# Nanobody substitutions against a tick thyroglobulin-like protein

The starting design is a nanobody of 114 residues with no well-defined position on its target, a thyroglobulin-like protein from Ornithodoros turicata, possibly represented here by one domain. Every structure and every verdict on binding below comes from computation, with nothing measured.

Target sequence: MKDQRYDDMMPRCIVGFLNLTAMEKEMRSDNDTTLVGMDTPYCDPDGSYAPKQCKDDRCYCVRPDGRPYDNQDTVPRYSVEEQEMTCNCLREKELLSSAEVPMTMLIRTFLRHRCARNGNYLPLQCTTFSSCRCVDKDGFQNSPDVMVSERHSLPCYKREYDRYFREEIEEFE

Starting nanobody: QVQLVESGGGLVQAGGSLRLSCAASGSISSSYIMGWYRQAPGKQRELVAAINSPGFTIYADSVKGRFTLSRDNAKNTVYLQMNSLKPEDTAVYYCNVFRAGSYWGQGTQVTVSS

This is the structural model for those sequences.
Amino acid sequence: MKDQRYDDMMPRCIVGFLNLTAMEKEMRSDNDTTLVGMDTPYCDPDGSYAPKQCKDDRCYCVRPDGRPYDNQDTVPRYSVEEQEMTCNCLREKELLSSAEVPMTMLIRTFLRHRCARNGNYLPLQCTTFSSCRCVDKDGFQNSPDVMVSERHSLPCYKREYDRYFREEIEEFE
Amino acid sequence: QVQLVESGGGLVQAGGSLRLSCAASGSISSSYIMGWYRQAPGKQRELVAAINSPGFTIYADSVKGRFTLSRDNAKNTVYLQMNSLKPEDTAVYYCNVFRAGSYWGQGTQVTVSS
């Protein structure tokens, strides 16, 4: 149990926001202008960190406690890539860690969806029930289901996506 | 900040059907897990069915083949079609939305008479 104090604290995002505001005031003590680019965290209404955070010129996905996800790509701030970044795929997986959904059911179905490196849903989603579908960046289905063997007929299909679904492809084939 | 409006409960004979609906509104973004839980008197609340953003569903073993969960993504609404109802399905059914925490409806009573 590395960090039990987290469970007992005030909502973390609000604390992070207040700390950065205090640092900004200290940096103004020599009558320089406020440092441009001092970034405050984005908070959800419940005091947790919003899924997407930006620091300096880059944006990235975080857990509700503000910790970044491993193995993600960052995107340039204010870019088209940043406008498209929702981080919702990673957040859906994080929500599945809650104790309110039985893990065995999660493993068979919900934990098989795949996230792209920017934290969005991978456009192709396949299951061990021998079907694939396309989804938009928010994860909503936007094509009919097809058999895994027919996945190449989907408009979202790219060959590089196959590595995400090796079990599903091998089990069927 | 998320409001859940449940409907469709009631009294039904064994073998009958009901359709529950739950609409989520308020300060919500896309990418939710929505579902239904139920609680009978003196029992723990149990998952009945859930659907994720890509549309994949899970069901409790006790309802598989009888209940069908679907979602209208544009309306953030889920529907639970309950067929072949049994007296043991009698419970308060709660809608749930998982996003940065859980949001719960107030519950709707389903009573299945023998």
């Amino acid at each position: 149990m590395k960090d039990q104090r987290y469970d007992d604290m005030m909502p973390r995002c609000i604390v992070g926001f207040l700390n950065l505001t205090a640092m900004e005031k200290e940096m103004r003590s020599d009558n320089d202008t406020t440092l441009v680019g001092m970034d405050t965290p984005y908070c959800d209404p419940d005091g947790s960190y919003a899924p997407k955070q930006c620091k300096d010129d880059r944006c990235y996905c975080v857990r509700p406690d503000g910790r970044p996800y491993d193995n993600q790509d960052t995107v340039p701030r204010y870019s088209v890539e940043e406008q498209e970044m929702t981080c919702n795929c990673l957040r859906e997986k994080e929500l599945l860690s809650s104790a309110e959904v039985p893990m065995t059911m999660l493993i068979r179905t919900f934990l098989r969806h795949r996230c792209a490196r920017n934290g969005n849903y991978l456009p192709l989603q396949c299951t061990t029930f021998s079907s694939c579908r396309c989804v938009d960046k928010d994860g909503f289905q936007n094509s009919p289901d097809v058999m895994v063997s027919e996945r190449h007929s989907l408009p979202c299909y790219k060959r590089e996506y196959d590595r995400y679904f090796r079990e599903e492809i091998e089990e069927f084939e | 900040q998320v409001q859940l409006v449940e409907s469709g409960g009631g009294l039904v004979q064994a073998g009958g059907s009901l359709r529950l609906s739950c609409a989520a509104s308020g300060s919500i973004s896309s990418s939710y897990i929505m579902g239904w839980y139920r609680q009978a008197p003196g029992k723990q609340r149990e998952l009945v069915a859930a659907i994720n953003s890509p549309g994949f569903t899970i069901y409790a073993d006790s309802v598989k083949g009888r209940f069908t969960l679907s979602r209208d993504n544009a309306k953030n609404t889920v529907y639970l079609q309950m067929n072949s109802l049994k007296p043991e399905d009698t419970a308060v059914y709660y809608c749930n939305v998982f996003r940065a925490g859980s949001y719960w409806g107030q519950g709707t009573q389903v009573t299945v008479s023998s």

Numbering runs sequentially along each chain rather than by an antibody scheme. Substitutions are always in the nanobody, and each mutant is made from and compared with the parent sequence, the best design so far.

## S53W + Y59L

What happens when CDR2 takes S53W + Y59L?

Prediction: The mutant is predicted to bind worse. A small hydroxyl side chain becomes a bulky indole, and an aromatic ring becomes a branched aliphatic group. Neither design docks reliably, so contacts cannot explain the result.

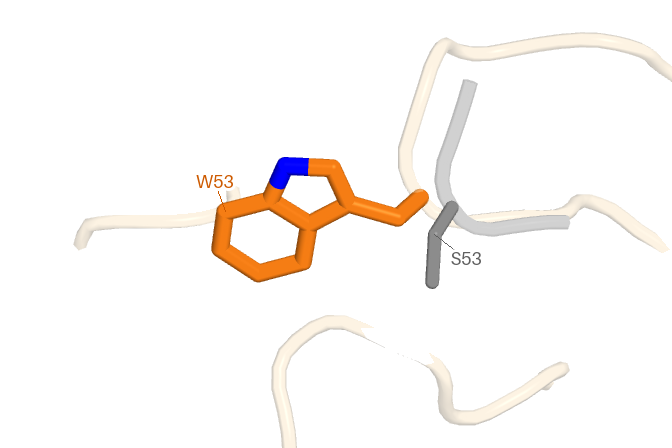
S53W, with the old binder laid onto the new pose and no target residue near enough to draw; close-ups show old side chains in gray, new ones in orange and target residues in blue. The close-ups each come from a single predicted structure, whose polar contacts are dashed; the description keeps to bonds found in a majority of the models.

## P54N

How does P54N in CDR2 affect binding?

Prediction: It is expected to reduce affinity. Asparagine adds a polar amide and releases the backbone from proline's ring, which may loosen the loop. The pose stays uncertain.

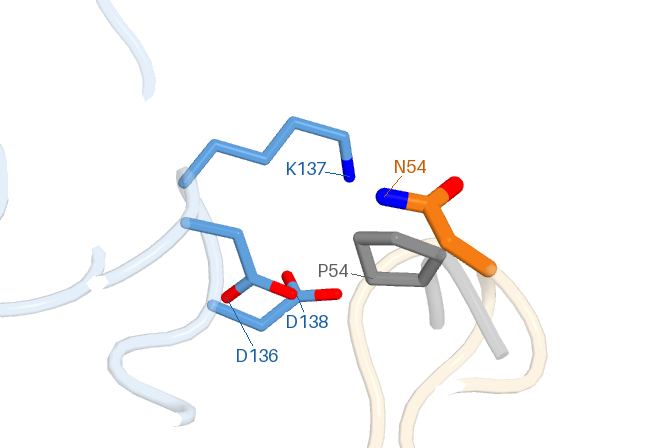
P54N near target D136, K137 and D138, with the old binder laid onto the new pose.

## F56P

What does F56P do in the same loop?

Prediction: The model makes this mutant less likely to bind. It loses an aromatic surface and gains a backbone constraint, but without a settled pose the two effects cannot be told apart.

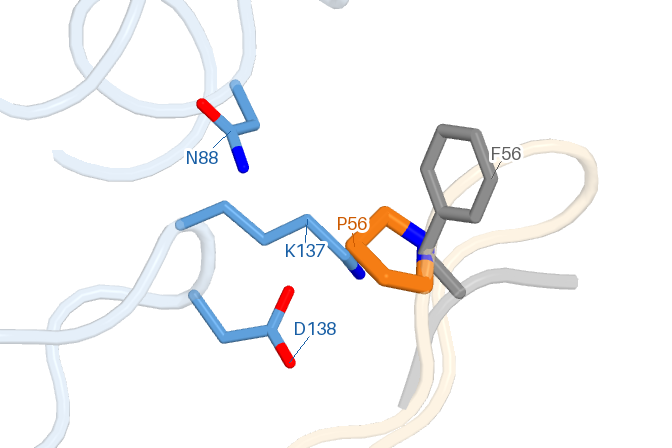
F56P near target N88, K137 and D138, with the old binder superposed on the new pose.

## S31K + Y32M

How does CDR1 respond to S31K + Y32M?

Prediction: The pair is predicted to impair binding. Lysine brings a positive charge and methionine replaces a ring with a flexible chain. Neither can be assigned a dependable partner on the target.

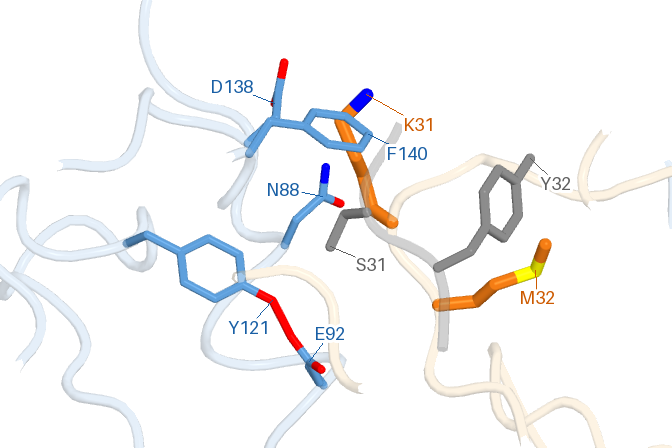
S31K + Y32M with target N88, E92, Y121, D138 and F140.

## P54D + F98Y

What follows from P54D in CDR2 together with F98Y in CDR3?

Prediction: A weaker binder is expected. One substitution exchanges proline for an acid, and the other adds a hydroxyl to a hydrophobic ring. Placement remains unresolved, and either could be responsible.

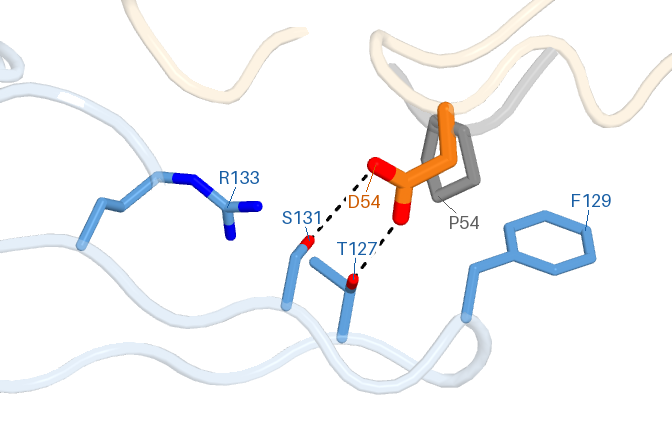
P54D near target T127, F129, S131 and R133, with the old binder laid onto the new pose.

## I33L + S53E

Does I33L + S53E alter the outlook?

Prediction: This mutant is predicted to bind worse. Leucine keeps CDR1 position 33 hydrophobic but moves the branch point, while glutamate adds length and charge in CDR2. There are no reliable contacts to show which matters.

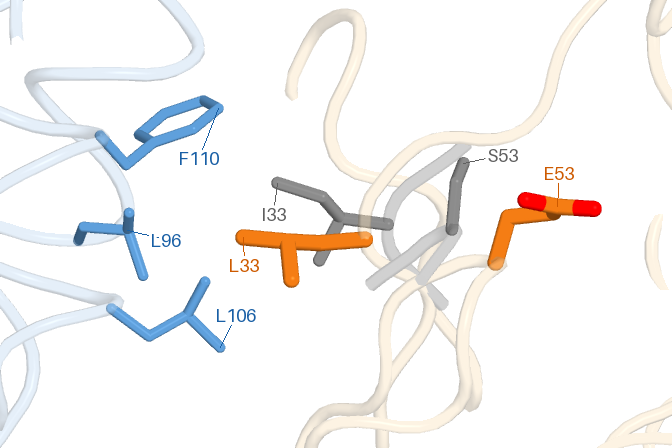
I33L + S53E with target L96, L106 and F110, the old binder overlaid on the new pose.

## P54G

What is the effect of P54G?

Prediction: Affinity is expected to fall. Glycine puts the most flexible residue in place of the most constrained. The docking is still uncertain, but side-chain crowding seems an unlikely cause, which points toward a role for proline itself.

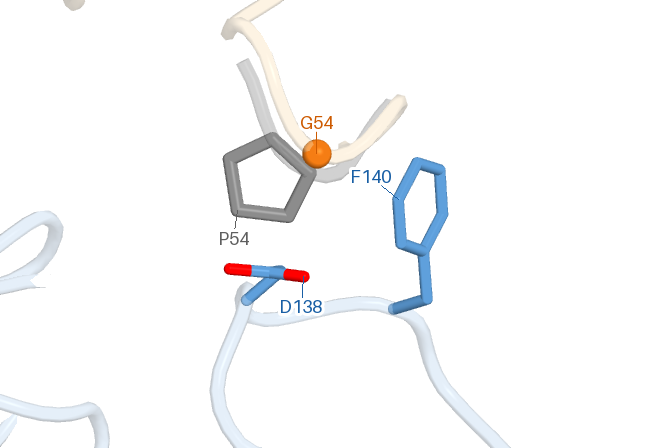
P54G beside target D138 and F140, with the old binder laid onto the new pose.

## S30N + F56K

How does the nanobody fare with S30N + F56K?

Prediction: By the model, it is less likely to bind. CDR1 gains an amide, and CDR2 trades its phenyl ring for a charged chain. With no trustworthy pose, the cause stays open.

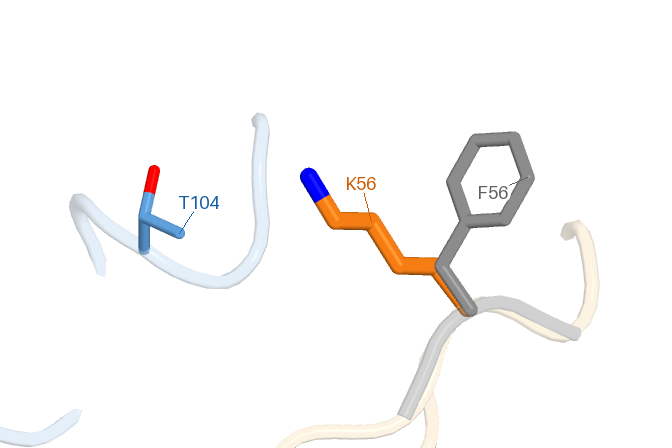
F56K near target T104, with the old binder superposed on the new pose.

## N52V + F56W

What comes of N52V + F56W in CDR2?

Prediction: These substitutions are predicted to impair binding. Valine removes a hydrogen-bonding side chain, and tryptophan enlarges the aromatic one. The added hydrophobic surface yields no definite pose, and neither change can be judged separately.

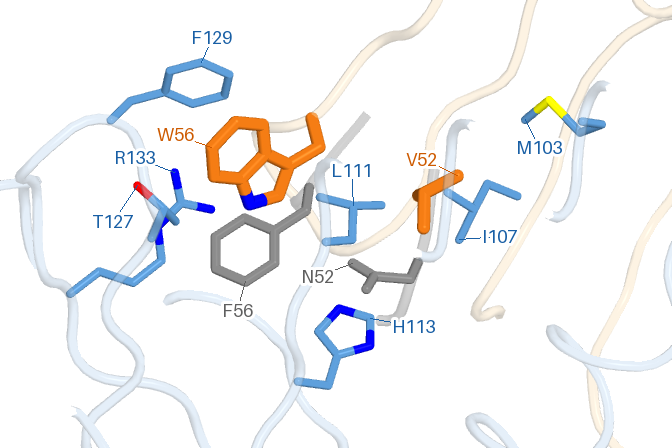
N52V + F56W with target M103, I107, L111, H113, T127, F129 and R133.

## P54E

How does P54E compare with the parent sequence?

Prediction: It is expected to be a weaker binder, again without a clear docking position. Asparagine, glycine and glutamate have each now fared worse alone. Since they differ in size and charge, the loss of proline's ring is a plausible common cause.

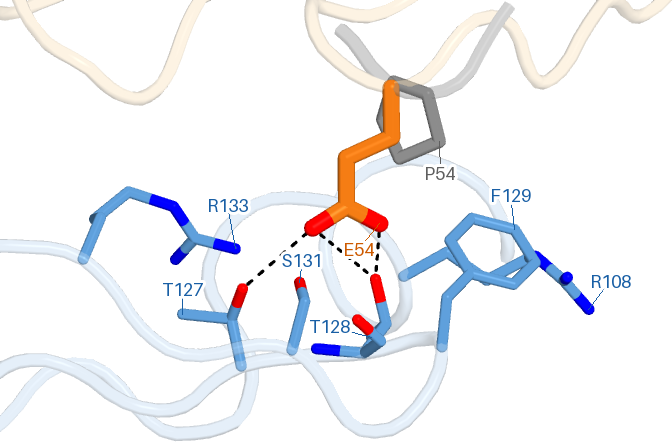
P54E near target R108, T127, T128, F129, S131 and R133, with the old binder laid onto the new pose.

## Y32N + A50Y

What does the model make of Y32N in CDR1 with A50Y in CDR2?

Prediction: The mutant is predicted to bind better, and it becomes the parent sequence. Where the earlier placement is uncertain, N32 now grazes target E92 and F140, and Y50 lightly brushes target V101. Removing a ring from one loop and adding one to another may improve the fit, but these faint contacts do not show which substitution helps.

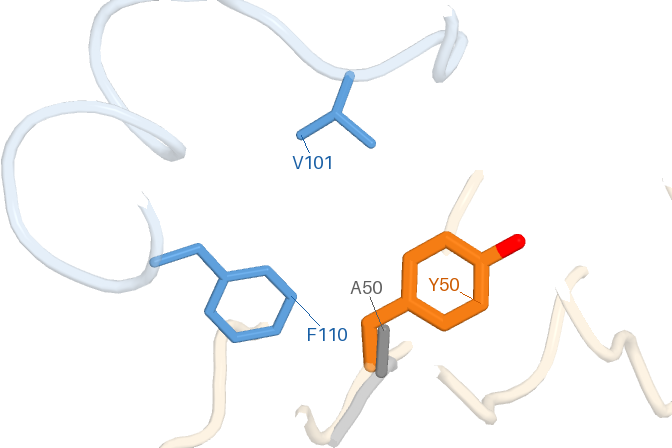
A50Y with target V101 and F110.

## G101R

What happens with G101R in CDR3?

Prediction: It is expected to enhance affinity and is carried forward. The glycine has no lasting contact with the target, whereas arginine just reaches target E100. A long, positive side chain plausibly suits this acidic neighborhood, though so light a contact is only a partial explanation.

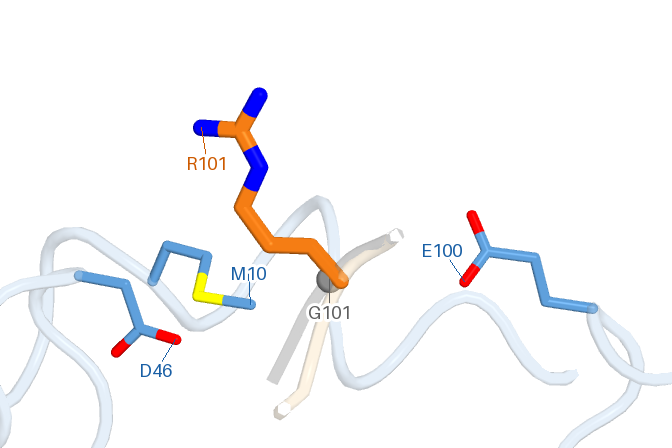
G101R with target M10, D46 and E100.

## N32W

How does N32W play out in CDR1?

Prediction: Binding is predicted to be far worse. In the parent sequence, which now includes R101, N32 hydrogen-bonds through its backbone to target E92 and rests against target F140. Tryptophan holds no consistent contact. Its bulk may keep the backbone from approaching, which would also fit the replacement of tyrosine in Y32N + A50Y.

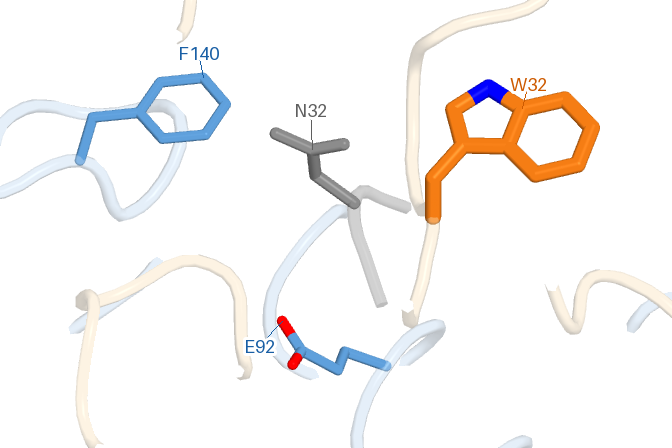
N32W with target E92 and F140.

## N52S

What does N52S do in CDR2?

Prediction: The mutant is expected to be a much weaker binder. N52 lies against target H113, while the shorter serine only skims target E92, and the nanobody shifts.

Elsewhere, nanobody Y37 gains a hydrogen bond to the target's E100 backbone, and nanobody P54 and F56 meet target G139 and H113, respectively. But CDR1 loses the contact of S30 with target P51 and those of N32 with target E92 and F140. Asparagine may help hold a pose that engages both loops.

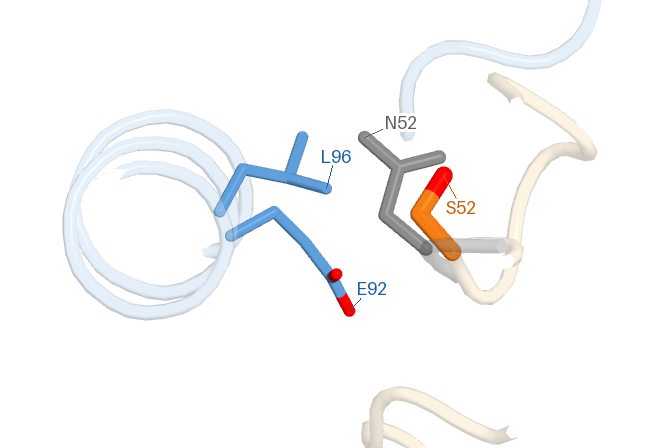
N52S with target E92 and L96, the old binder laid onto the new pose.

## N52S + A100P

What if N52S is paired with A100P in CDR3?

Prediction: The combination is predicted to bind worse than the parent sequence. S52 gives up target H113 and instead sits against target E92, with a hydrogen bond. A100 lightly touches target Y6, D46, S48, P64 and L95, whereas P100 settles more firmly on P64 and L95.

The pose moves. Nanobody L47 and I58 leave target M103 and L111 for M105, nanobody F98 gains target A99, and nanobody S30 loses target P51. The setback is smaller than with N52S alone, so proline may partly compensate, though it is not tested by itself.

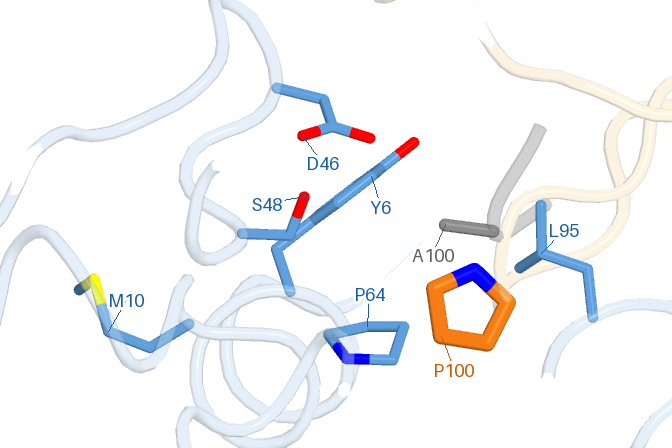
A100P with target Y6, M10, D46, S48, P64 and L95.

## S29L

What effect does S29L have in CDR1?

Prediction: It is expected to reduce affinity. Neither serine nor leucine makes steady contact with the target, yet the pose changes. Nanobody Y50 and N52 gain target F110, and nanobody F56 gains target H113, while nanobody S30, N32 and L47 lose target P51, F140 and M103, respectively. The effect appears indirect, perhaps through the shape of CDR1.

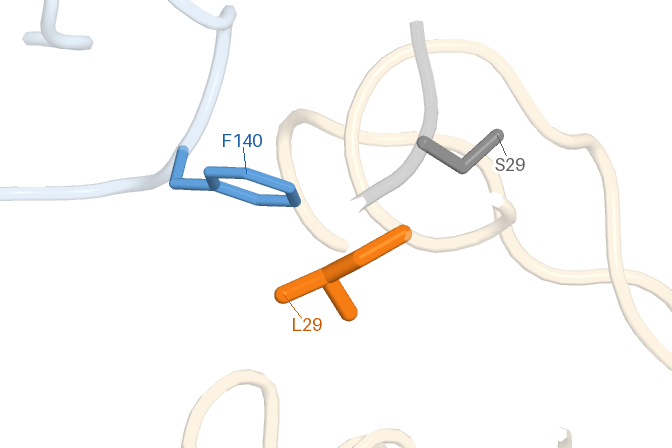
S29L with target F140.

## P54F + Y103F

How do P54F in CDR2 and Y103F in CDR3 act together?

Prediction: By the model, the mutant is far less likely to bind. In the parent sequence, P54 nestles against target Y121 and its backbone accepts a hydrogen bond from target R133, while Y103 only grazes target D46. The mutant has no reliable pose at all. Losing proline is the likelier cause, given the earlier results at position 54, but the missing tyrosine hydroxyl could contribute.

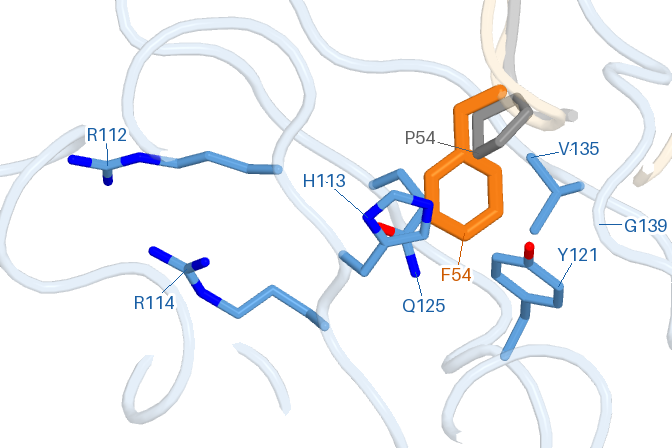
P54F with target R112, H113, R114, Y121, Q125, V135 and G139, the mutant laid onto the earlier design's pose.

## I58A + S102P

What results from I58A in CDR2 with S102P in CDR3?

Prediction: The pair is predicted to improve binding, and both are kept. I58 touches target L106, I107 and L111, and alanine retains only L111. At position 102, serine's glancing contact with target E100 gives way to proline lying against target Y6.

Nanobody Y50 also gains target L96 and L111, and nanobody N52 gains a hydrogen bond to the target's R112 backbone. Alanine may let CDR2 settle closer, and proline may steady CDR3 against an aromatic ring, but their contributions are not separated.

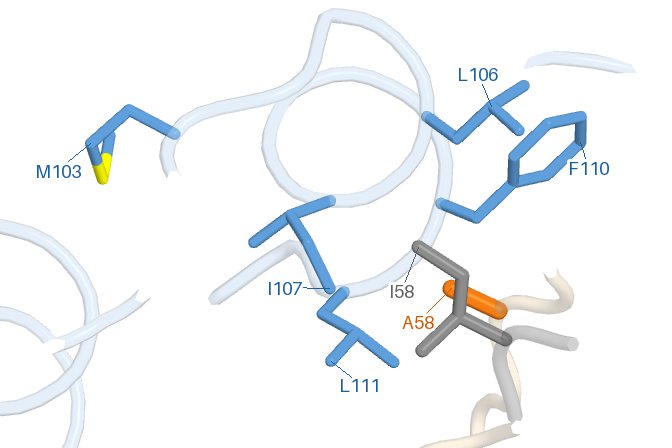
I58A with target M103, L106, I107, F110 and L111.

## What the predictions favor

The best design overall carries Y32N + A50Y + I58A + G101R + S102P. It is predicted to bind far better than the starting design, with a confidently modelled interface.

Final nanobody: QVQLVESGGGLVQAGGSLRLSCAASGSISSSNIMGWYRQAPGKQRELVAYINSPGFTAYADSVKGRFTLSRDNAKNTVYLQMNSLKPEDTAVYYCNVFRARPYWGQGTQVTVSS

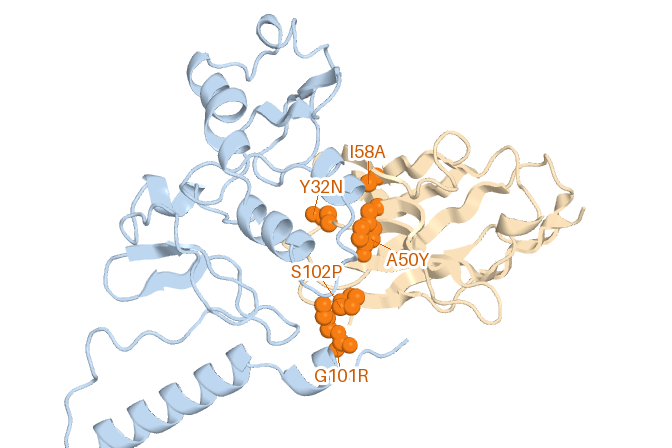
The final complex, with the target pale blue, the binder pale orange and side chains that differ from the start as orange spheres.

The predictions favor hydrophobic cover for the target's helical L95, L96 and I107 and nearby V101 and L111, supplied by nanobody I33, L47, Y50, A58 and F98. That means an aromatic ring at position 50, while a small side chain suffices at 58.

Around target E92 and F140, compact polar residues are favored. Nanobody N32 and S53 both hydrogen-bond to E92 and lie against F140. In the rest of CDR2, N52 meets target R112 and H113, P54 meets target Y121 and R133, and the ring of F56 spans target L111, Q125, T127 and R133.

In CDR3, the model favors a positive charge at position 101, where arginine ends up in a salt bridge with target D7. It and nanobody P102 both rest on target Y6.

The changes to avoid, on these predictions, are tryptophan at 32, serine at 52, leucine at 29 and replacement of P54. Every mutant altering S53 or F56 also fares worse, although that evidence comes from uncertain poses and mostly from paired substitutions.